Client: What is the target?

Consultant: It is a mycobacterial protein of the nitroreductase/quinone reductase family. The site spans strands, short helices and the loops between them, combining nonpolar side chains with accessible backbone groups.

Client: The target sequence is: MGPSGAATLEVRGHKSGRIVSFPVVVADYQGERYLVSMLGPKANWVRNLRADNRGVLVRGRREEVTLVEDESDKRAAILRRYLELAPGARPFFTIDRRAPLDDFARIVDQYPVFRVA

The starting binder, a helical miniprotein of 77 residues, is: NSPYTAEELRQIVETNRPYLSEDIVRKLLKSADIFEKTGDIKIIFVILEVITDKVVDPPEPYKQASERSEKLRKATE

This is the structural model for those sequences.
């Protein structure tokens, strides 16, 4: 599977218990793959992953994955990389993709990041 | 080459307005404007991600969005 780009993610819905399927943009950073919630911690898929972190990533092939929330200092760089790859997400951020990492470090708690393992 | 125009994306946002805050609507319409200027099909995925996330208790809204997302993905190959 390529390191970045558009894919479909299937996760268990925390309210219904049913599988929810939705598009995502995967961001590559330092050899790992990441998902970013531009809607913040209140996004339903974030709530779903916090309840059950297993999913299936679909891009041509189906890959069973675990989505591990990243709480490290890498989040600032990951957010900036995400904005570079997902220009449709830019209206959801007040910081431009060209801003210094320190600016992104100030907002990391607003945008949950999950590593695709 | 894209199965969605910017106008179709705006219509999808409008159709789903009951599920969206005014702030989210405004941001999604800005994303559609960026798509209109750039043609970057990844923007369609972002719009559909937000729409799909906000629709409560699929399957009907998720099924529609998922089918359009898959159609779009295939059109880029």
């Amino acid at each position: 599977m390529g390191p970045s780009g558009a894919a479909t993610l299937e996760v268990r819905g925390h309210k219904s218990g049913r599988i929810v399927s939705f598009p995502v943009v995967v961001a590559d950073y330092q050899g790992e793959r990441y998902l970013v919630s531009m809607l913040g911690p209140k996004a339903n898929w974030v709530r779903n992953l916090r309840a059950d972190n297993r999913g299936v990533l679909v891009r041509g092939r189906r890959e069973e994955v675990t989505l591990v929330e990243d709480e490290s200092d890498k989040r600032a760089a990951i957010l900036r990389r995400y904005l570079e790859l997902a220009p449709g997400a830019r209206p959801f951020f007040t910081i431009d993709r060209r801003a210094p990492l320190d600016d992104f470090a100030r907002i990391v708690d607003q945008y949950p990041v999950f590593r695709v393992a | 080459n894209s199965p969605y125009t910017a106008e179709e994306l705006r219509q999808i946002v409008e159709t789903n307005r009951p599920y969206l805050s005014e702030d989210i609507v405004r941001k999604l319409l800005k994303s559609a404007d960026i798509f209109e200027k750039t043609g970057d099909i990844k923007i369609i995925f972002v719009i559909l991600e937000v729409i799909t996330d906000k629709v409560v208790d699929p399957p009907e809204p998720y099924k529609q969005a998922s089918e359009r997302s898959e159609k779009l993905r295939k059109a880029t190959e």

How are candidates judged?

Consultant: Structures and outcomes alike come from computation, not measurement. Each candidate mutates the best binder so far, called the reference, and is compared with it.

Client: What does Leu28→Tyr, in the binder's second helix, do?

Consultant: Predicted affinity is much lower. Leu28 rests against target Phe92, and with tyrosine the complex cannot be modelled reliably. The larger, hydroxyl-bearing ring may not fit there.

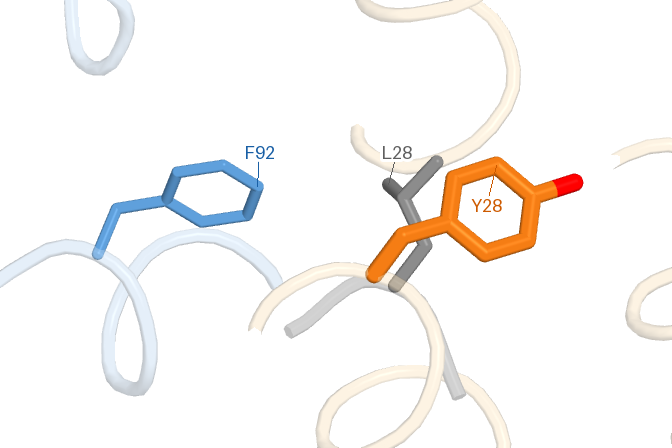
Leu28→Tyr near target Phe92, with the old side chain gray, the new one orange and target residues blue. Dashes in these pictures mark polar contacts in a single prediction; the text goes by what most predictions agree on, which may be fewer bonds.

Client: What about Thr52→Val in the third helix, with Asp57→Asn in the following loop?

Consultant: Predicted affinity is higher, and this becomes the reference. Thr52 touches target Phe22; valine, with a methyl replacing the hydroxyl, also reaches Pro23, a suitably nonpolar neighbor. Asp57 has no lasting contact, whereas Asn57 meets target Val20 and forms a backbone hydrogen bond with Asn44. Binder Lys42 also gains a hydrogen bond to the target's Leu85 backbone, though some contacts with Met38 and Trp45 disappear. Neither mutation can take sole credit.

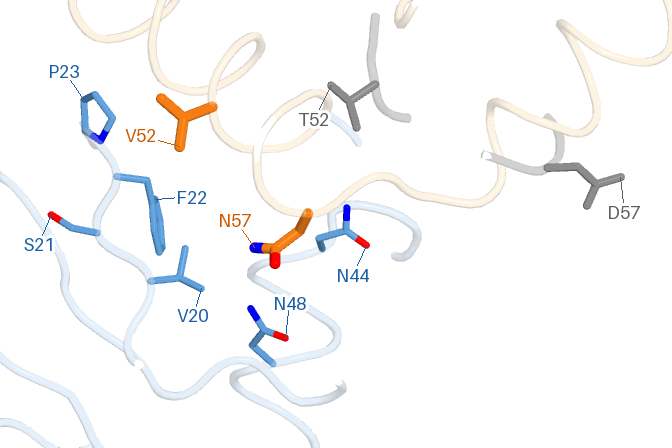
Thr52→Val and Asp57→Asn near target Val20, Phe22, Pro23 and Asn44, with the old binder overlaid on the new pose.

Client: And Lys27→Ile, in the second helix?

Consultant: It gives much lower predicted affinity. Both side chains lie against target Pro91 and Phe92, but binder Lys42 loses its hydrogen bond to Leu85. Lysine's flexible chain may suit this nonpolar patch better than a branched one, though the local contacts do not show why.

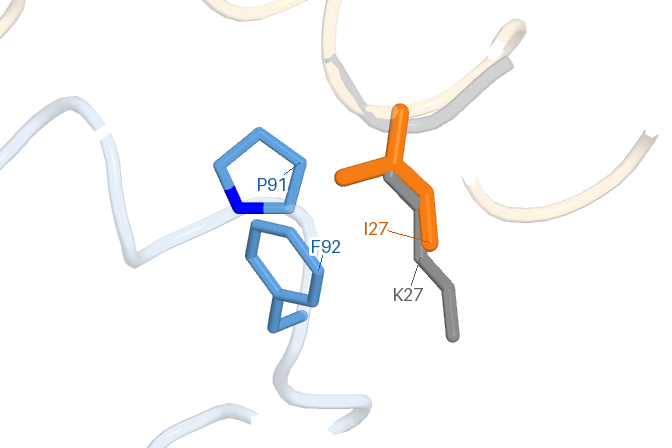
Lys27→Ile beside target Pro91 and Phe92.

Client: How does Lys27→Arg with Val50→Tyr fare?

Consultant: Predicted affinity is far lower, with no dependable binding arrangement. In the reference, Lys27 touches target Pro91 and Phe92, while Val50, in the third helix, touches Leu39. Arginine preserves the charge, but both replacements add bulk, so either could crowd the interface.

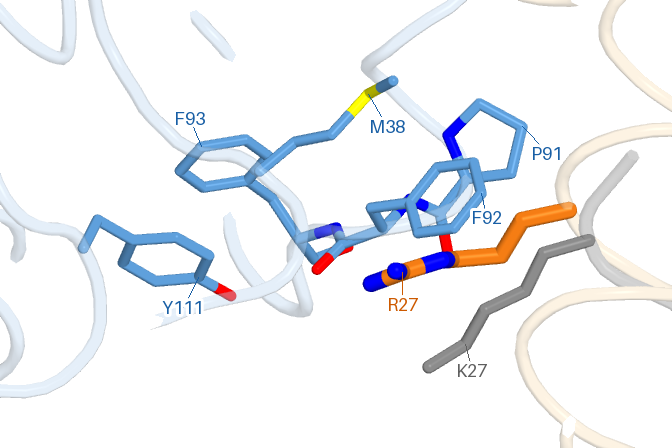
Lys27→Arg near target Pro91 and Phe92, with the variant overlaid on the earlier design's pose.

Client: What happens with Ile43→Tyr, early in the third helix?

Consultant: This candidate has much lower predicted affinity. Tyrosine keeps isoleucine's contacts with target Pro87 and Gly88, but binder Ser31, Ile34 and Asp40 lose their packing against Gly88, Pro91 and Pro87, respectively. The ring may hold its neighbors away from the target.

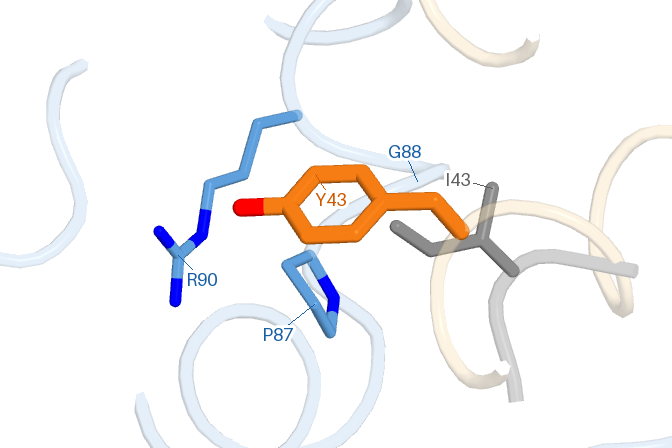
Ile43→Tyr near target Pro87, Gly88 and Arg90.

Client: And next door, Lys42→Tyr?

Consultant: Predicted affinity is far lower. Lysine touches target Gly5, Val25 and Leu85 and hydrogen-bonds to the Leu85 backbone. Tyrosine meets only Gly5 and Ala6. A flexible chain ending in an amine seems better able to reach that backbone oxygen.

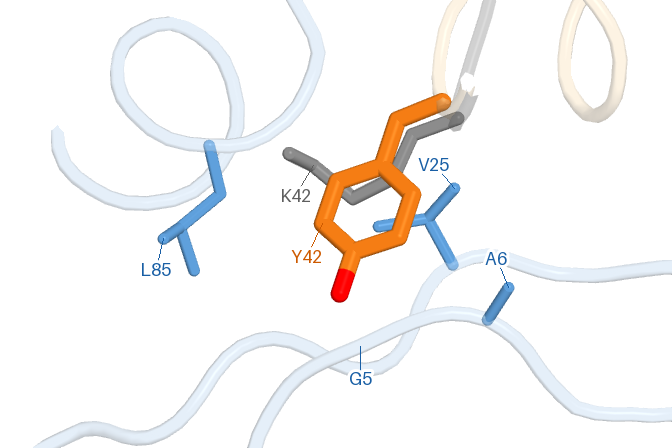
Lys42→Tyr among target Gly5, Ala6, Val25 and Leu85.

Client: What about Glu49→Met, midway along that helix?

Consultant: The predicted affinity is lower. Glutamate touches target Pro23 and hydrogen-bonds to Trp45. Methionine keeps Pro23 and adds Met38 and Leu39, but loses the bond. Extra nonpolar contact apparently cannot replace a good acceptor for the tryptophan's ring NH.

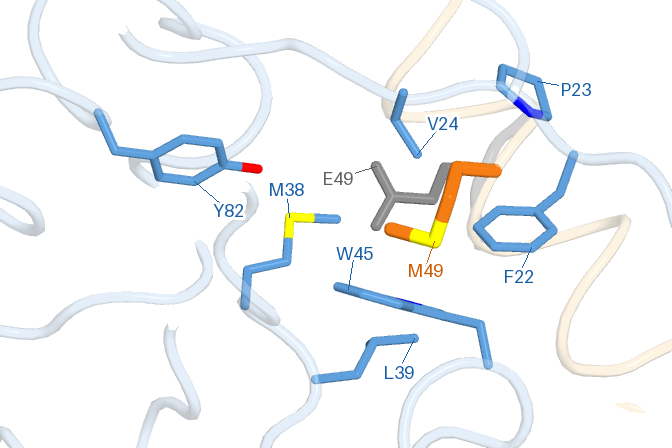
Glu49→Met near target Pro23, Met38, Leu39 and Trp45.

Client: Suppose Leu28→Val accompanies Glu49→Met?

Consultant: Predicted affinity is lower than the reference's, as with Glu49→Met alone. Methionine again trades the bond to target Trp45 for nonpolar contacts. Valine still reaches target Phe92, so the shorter side chain brings no evident rescue or large added cost.

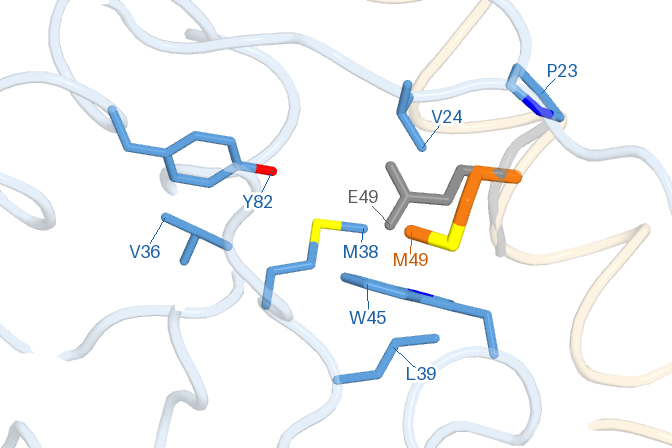
Glu49→Met near target Pro23, Met38, Leu39 and Trp45.

Client: How about Phe45→Met with Lys54→Ala, both in the third helix?

Consultant: Together they give much lower predicted affinity. Methionine retains phenylalanine's contacts with target Ala6 and Pro23, and position 54 only grazes the target either way. However, binder Lys42 loses Val25 and its Leu85 bond, and Asp40 leaves Pro87. The rigid ring may help seat the helix, but the mutations' effects cannot be separated.

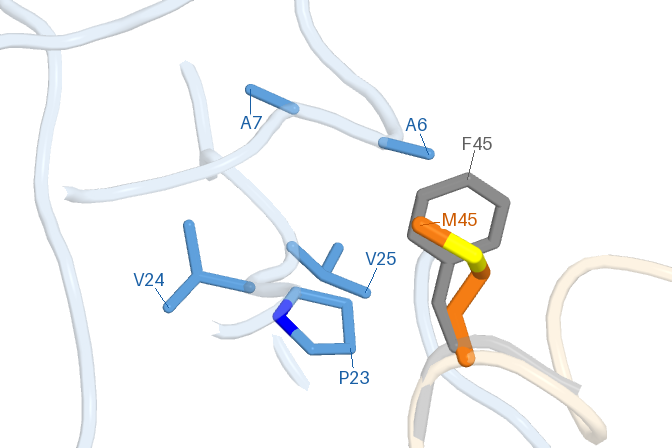
Phe45→Met near target Ala6, Ala7 and Pro23.

Client: And Leu28→Met with Pro59→Lys?

Consultant: Predicted affinity is lower for this pair. Methionine only brushes target Phe92, and lysine gives up proline's contact with target Asn44. Binder Asn57 also loses its backbone bond to Asn44. Proline may stiffen this binder loop usefully, although the looser fit at position 28 could also contribute.

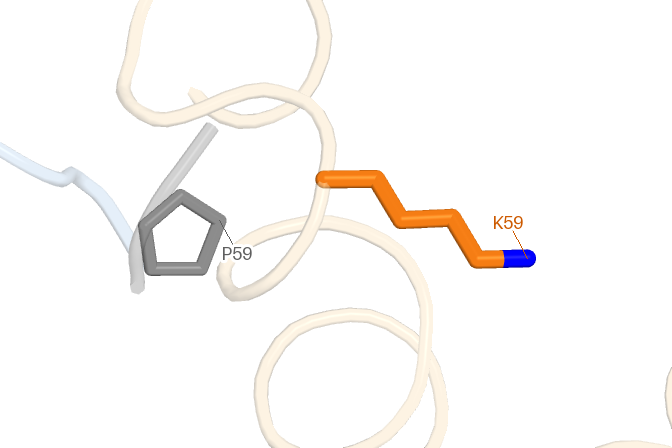
Pro59→Lys, with the old binder overlaid on the new pose and no target residue near enough to draw.

Client: What does Leu28→Ile with Ile43→Pro give?

Consultant: Much lower predicted affinity. Position 28 still meets target Phe92, and position 43 still meets Pro87 and Gly88, but binder Asp40 leaves Pro87 and Lys42 loses its Leu85 bond. Proline lacks a backbone NH and could distort the helix, though neither mutation appears alone.

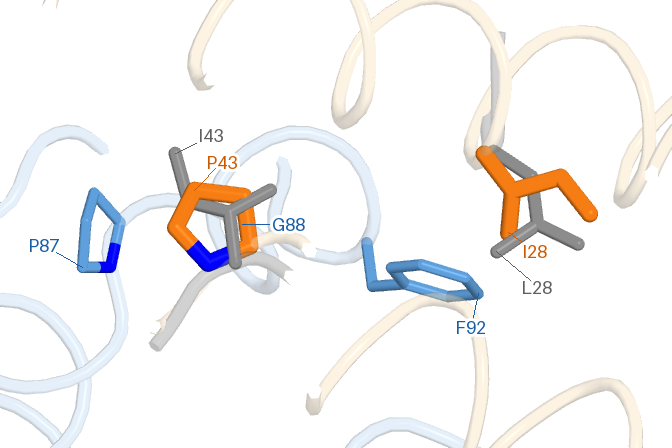
Leu28→Ile and Ile43→Pro near target Pro87, Gly88 and Phe92.

Client: What about Leu48→Ile with Asn57→Ser?

Consultant: This combination's predicted affinity is far lower. Isoleucine, in the third helix, sits more firmly against target Pro23 than leucine does. Serine touches target Asn44 but loses asparagine's backbone bond there and its contact with Val20. Binder Lys42 also lets go of Val25 and the Leu85 backbone. Serine may be too short, or isoleucine may disturb the helix.

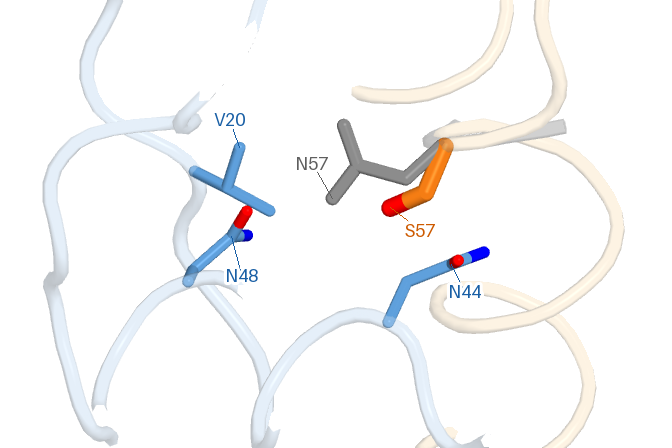
Asn57→Ser near target Val20, Asn44 and Asn48.

Client: And Lys27→Phe with Asp53→Asn?

Consultant: Predicted affinity is much lower, and the binder's placement becomes uncertain. Asp53, late in the third helix, touches target Leu39, Ala43 and Asn44 and hydrogen-bonds to the backbone of Asn44 and Trp45. Neutral asparagine may suit those NH groups less well. Yet replacing Lys27 with isoleucine is very costly by itself, so phenylalanine against target Pro91 and Phe92 could also be responsible.

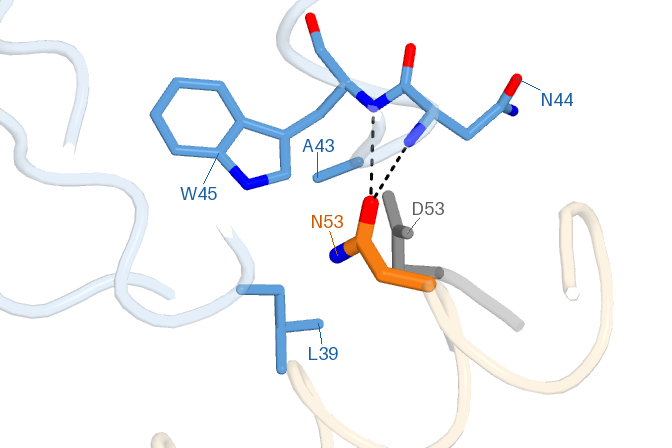
Asp53→Asn near target Leu39, Ala43, Asn44 and Trp45.

Client: How does Lys42→Val with Asp53→Tyr compare?

Consultant: Again predicted affinity is far lower, and no trustworthy complex emerges. Valine's side chain cannot make lysine's bond to target Leu85, and bulky tyrosine is unlikely to reproduce aspartate's bonds to Asn44 and Trp45. Either loss might suffice.

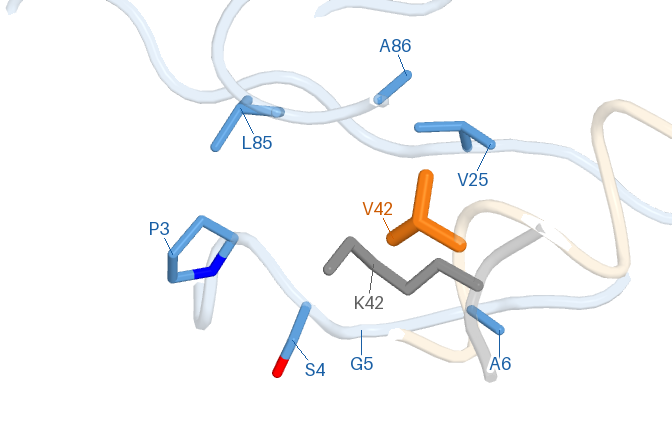
Lys42→Val near target Gly5, Val25 and Leu85.

Client: What if Val56→Ala accompanies Glu49→Met?

Consultant: The result is much lower predicted affinity. Methionine again lacks the bond to target Trp45, and now the binder shifts: Val52 leaves Pro23, Asn57 leaves Val20, and binder Arg73 meets target Ala6 and Arg59. Position 56 has no consistent target contact either way. Since the penalty exceeds that of Glu49→Met alone, Val56 may support the binder's own structure.

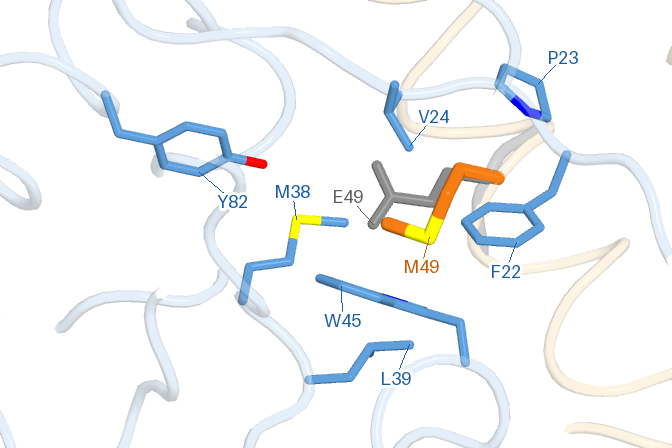
Glu49→Met near target Pro23, Met38 and Trp45.

Client: And Val46→Ser, in the third helix?

Consultant: Predicted affinity is higher, making this the new reference. Valine touches target Met38, Gly88 and Ala89, while serine keeps only Gly88. However, binder Glu49 and Val50 now reach Met38, and Val50 also meets Phe92. The smaller side chain may let the helix settle closer, and its hydroxyl may suit the nearby backbone, though no new hydrogen bond is evident.

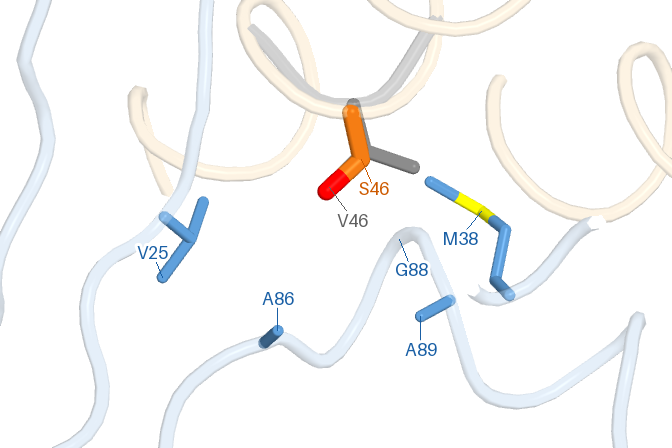
Val46→Ser near target Met38, Gly88 and Ala89.

Client: What about Glu67→Ala, in the fourth helix?

Consultant: Predicted affinity is essentially unchanged, so the reference stays. Neither side chain makes lasting contact with the target, which probably explains why removing the charge matters little.

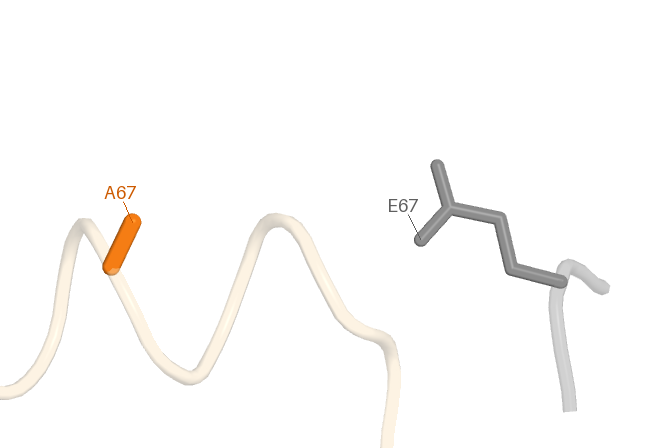
Glu67→Ala, with the old binder overlaid on the new pose and no target residue near enough to draw.

Client: Which design is best overall?

Consultant: The one carrying Val46→Ser, Thr52→Val and Asp57→Asn. Its predicted affinity is much higher than the starting binder's, and its interface is modelled with confidence.

Its sequence is: NSPYTAEELRQIVETNRPYLSEDIVRKLLKSADIFEKTGDIKIIFSILEVIVDKVVNPPEPYKQASERSEKLRKATE

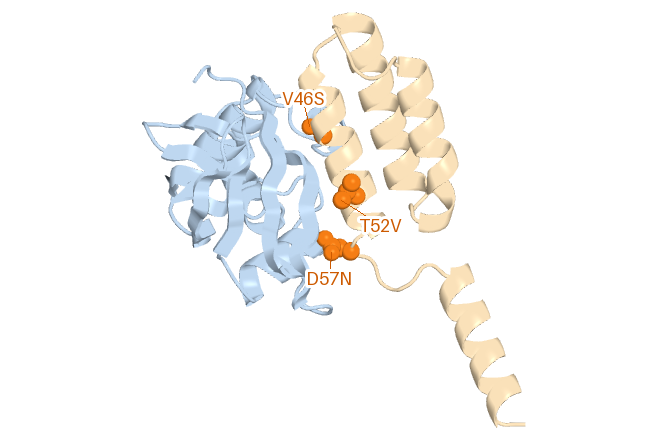
The whole final complex, with the target pale blue, the binder pale orange and side chains that differ from the start as orange spheres.

Client: So what does this target want from a binder?

Consultant: The predictions favor well-placed hydrogen bonds along the third helix: binder Lys42 to the target's Leu85 backbone, Glu49 to Trp45, and Asp53 to the Asn44 and Trp45 backbone. The case for Asp53 rests on its contacts and on paired mutations only.

Around these, they favor a small residue, serine, at 46 opposite target Gly88, and nonpolar ones elsewhere: Ile43 on Pro87, Phe45 on Ala6 and Pro23, and Val50 on Met38, Leu39 and Phe92. Val52 and Asn57 help as a pair, reaching toward target Phe22, Pro23, Val20 and Asn44. In the second helix, flexible Lys27 and aliphatic Leu28 suit the target's Pro91 and Phe92 patch.

The predictions argue against tyrosine at 28, 42 or 43, isoleucine at 27, trading a hydrogen bond for extra nonpolar contact at 49, and probably trimming Val56, even though it has no steady hold on the target.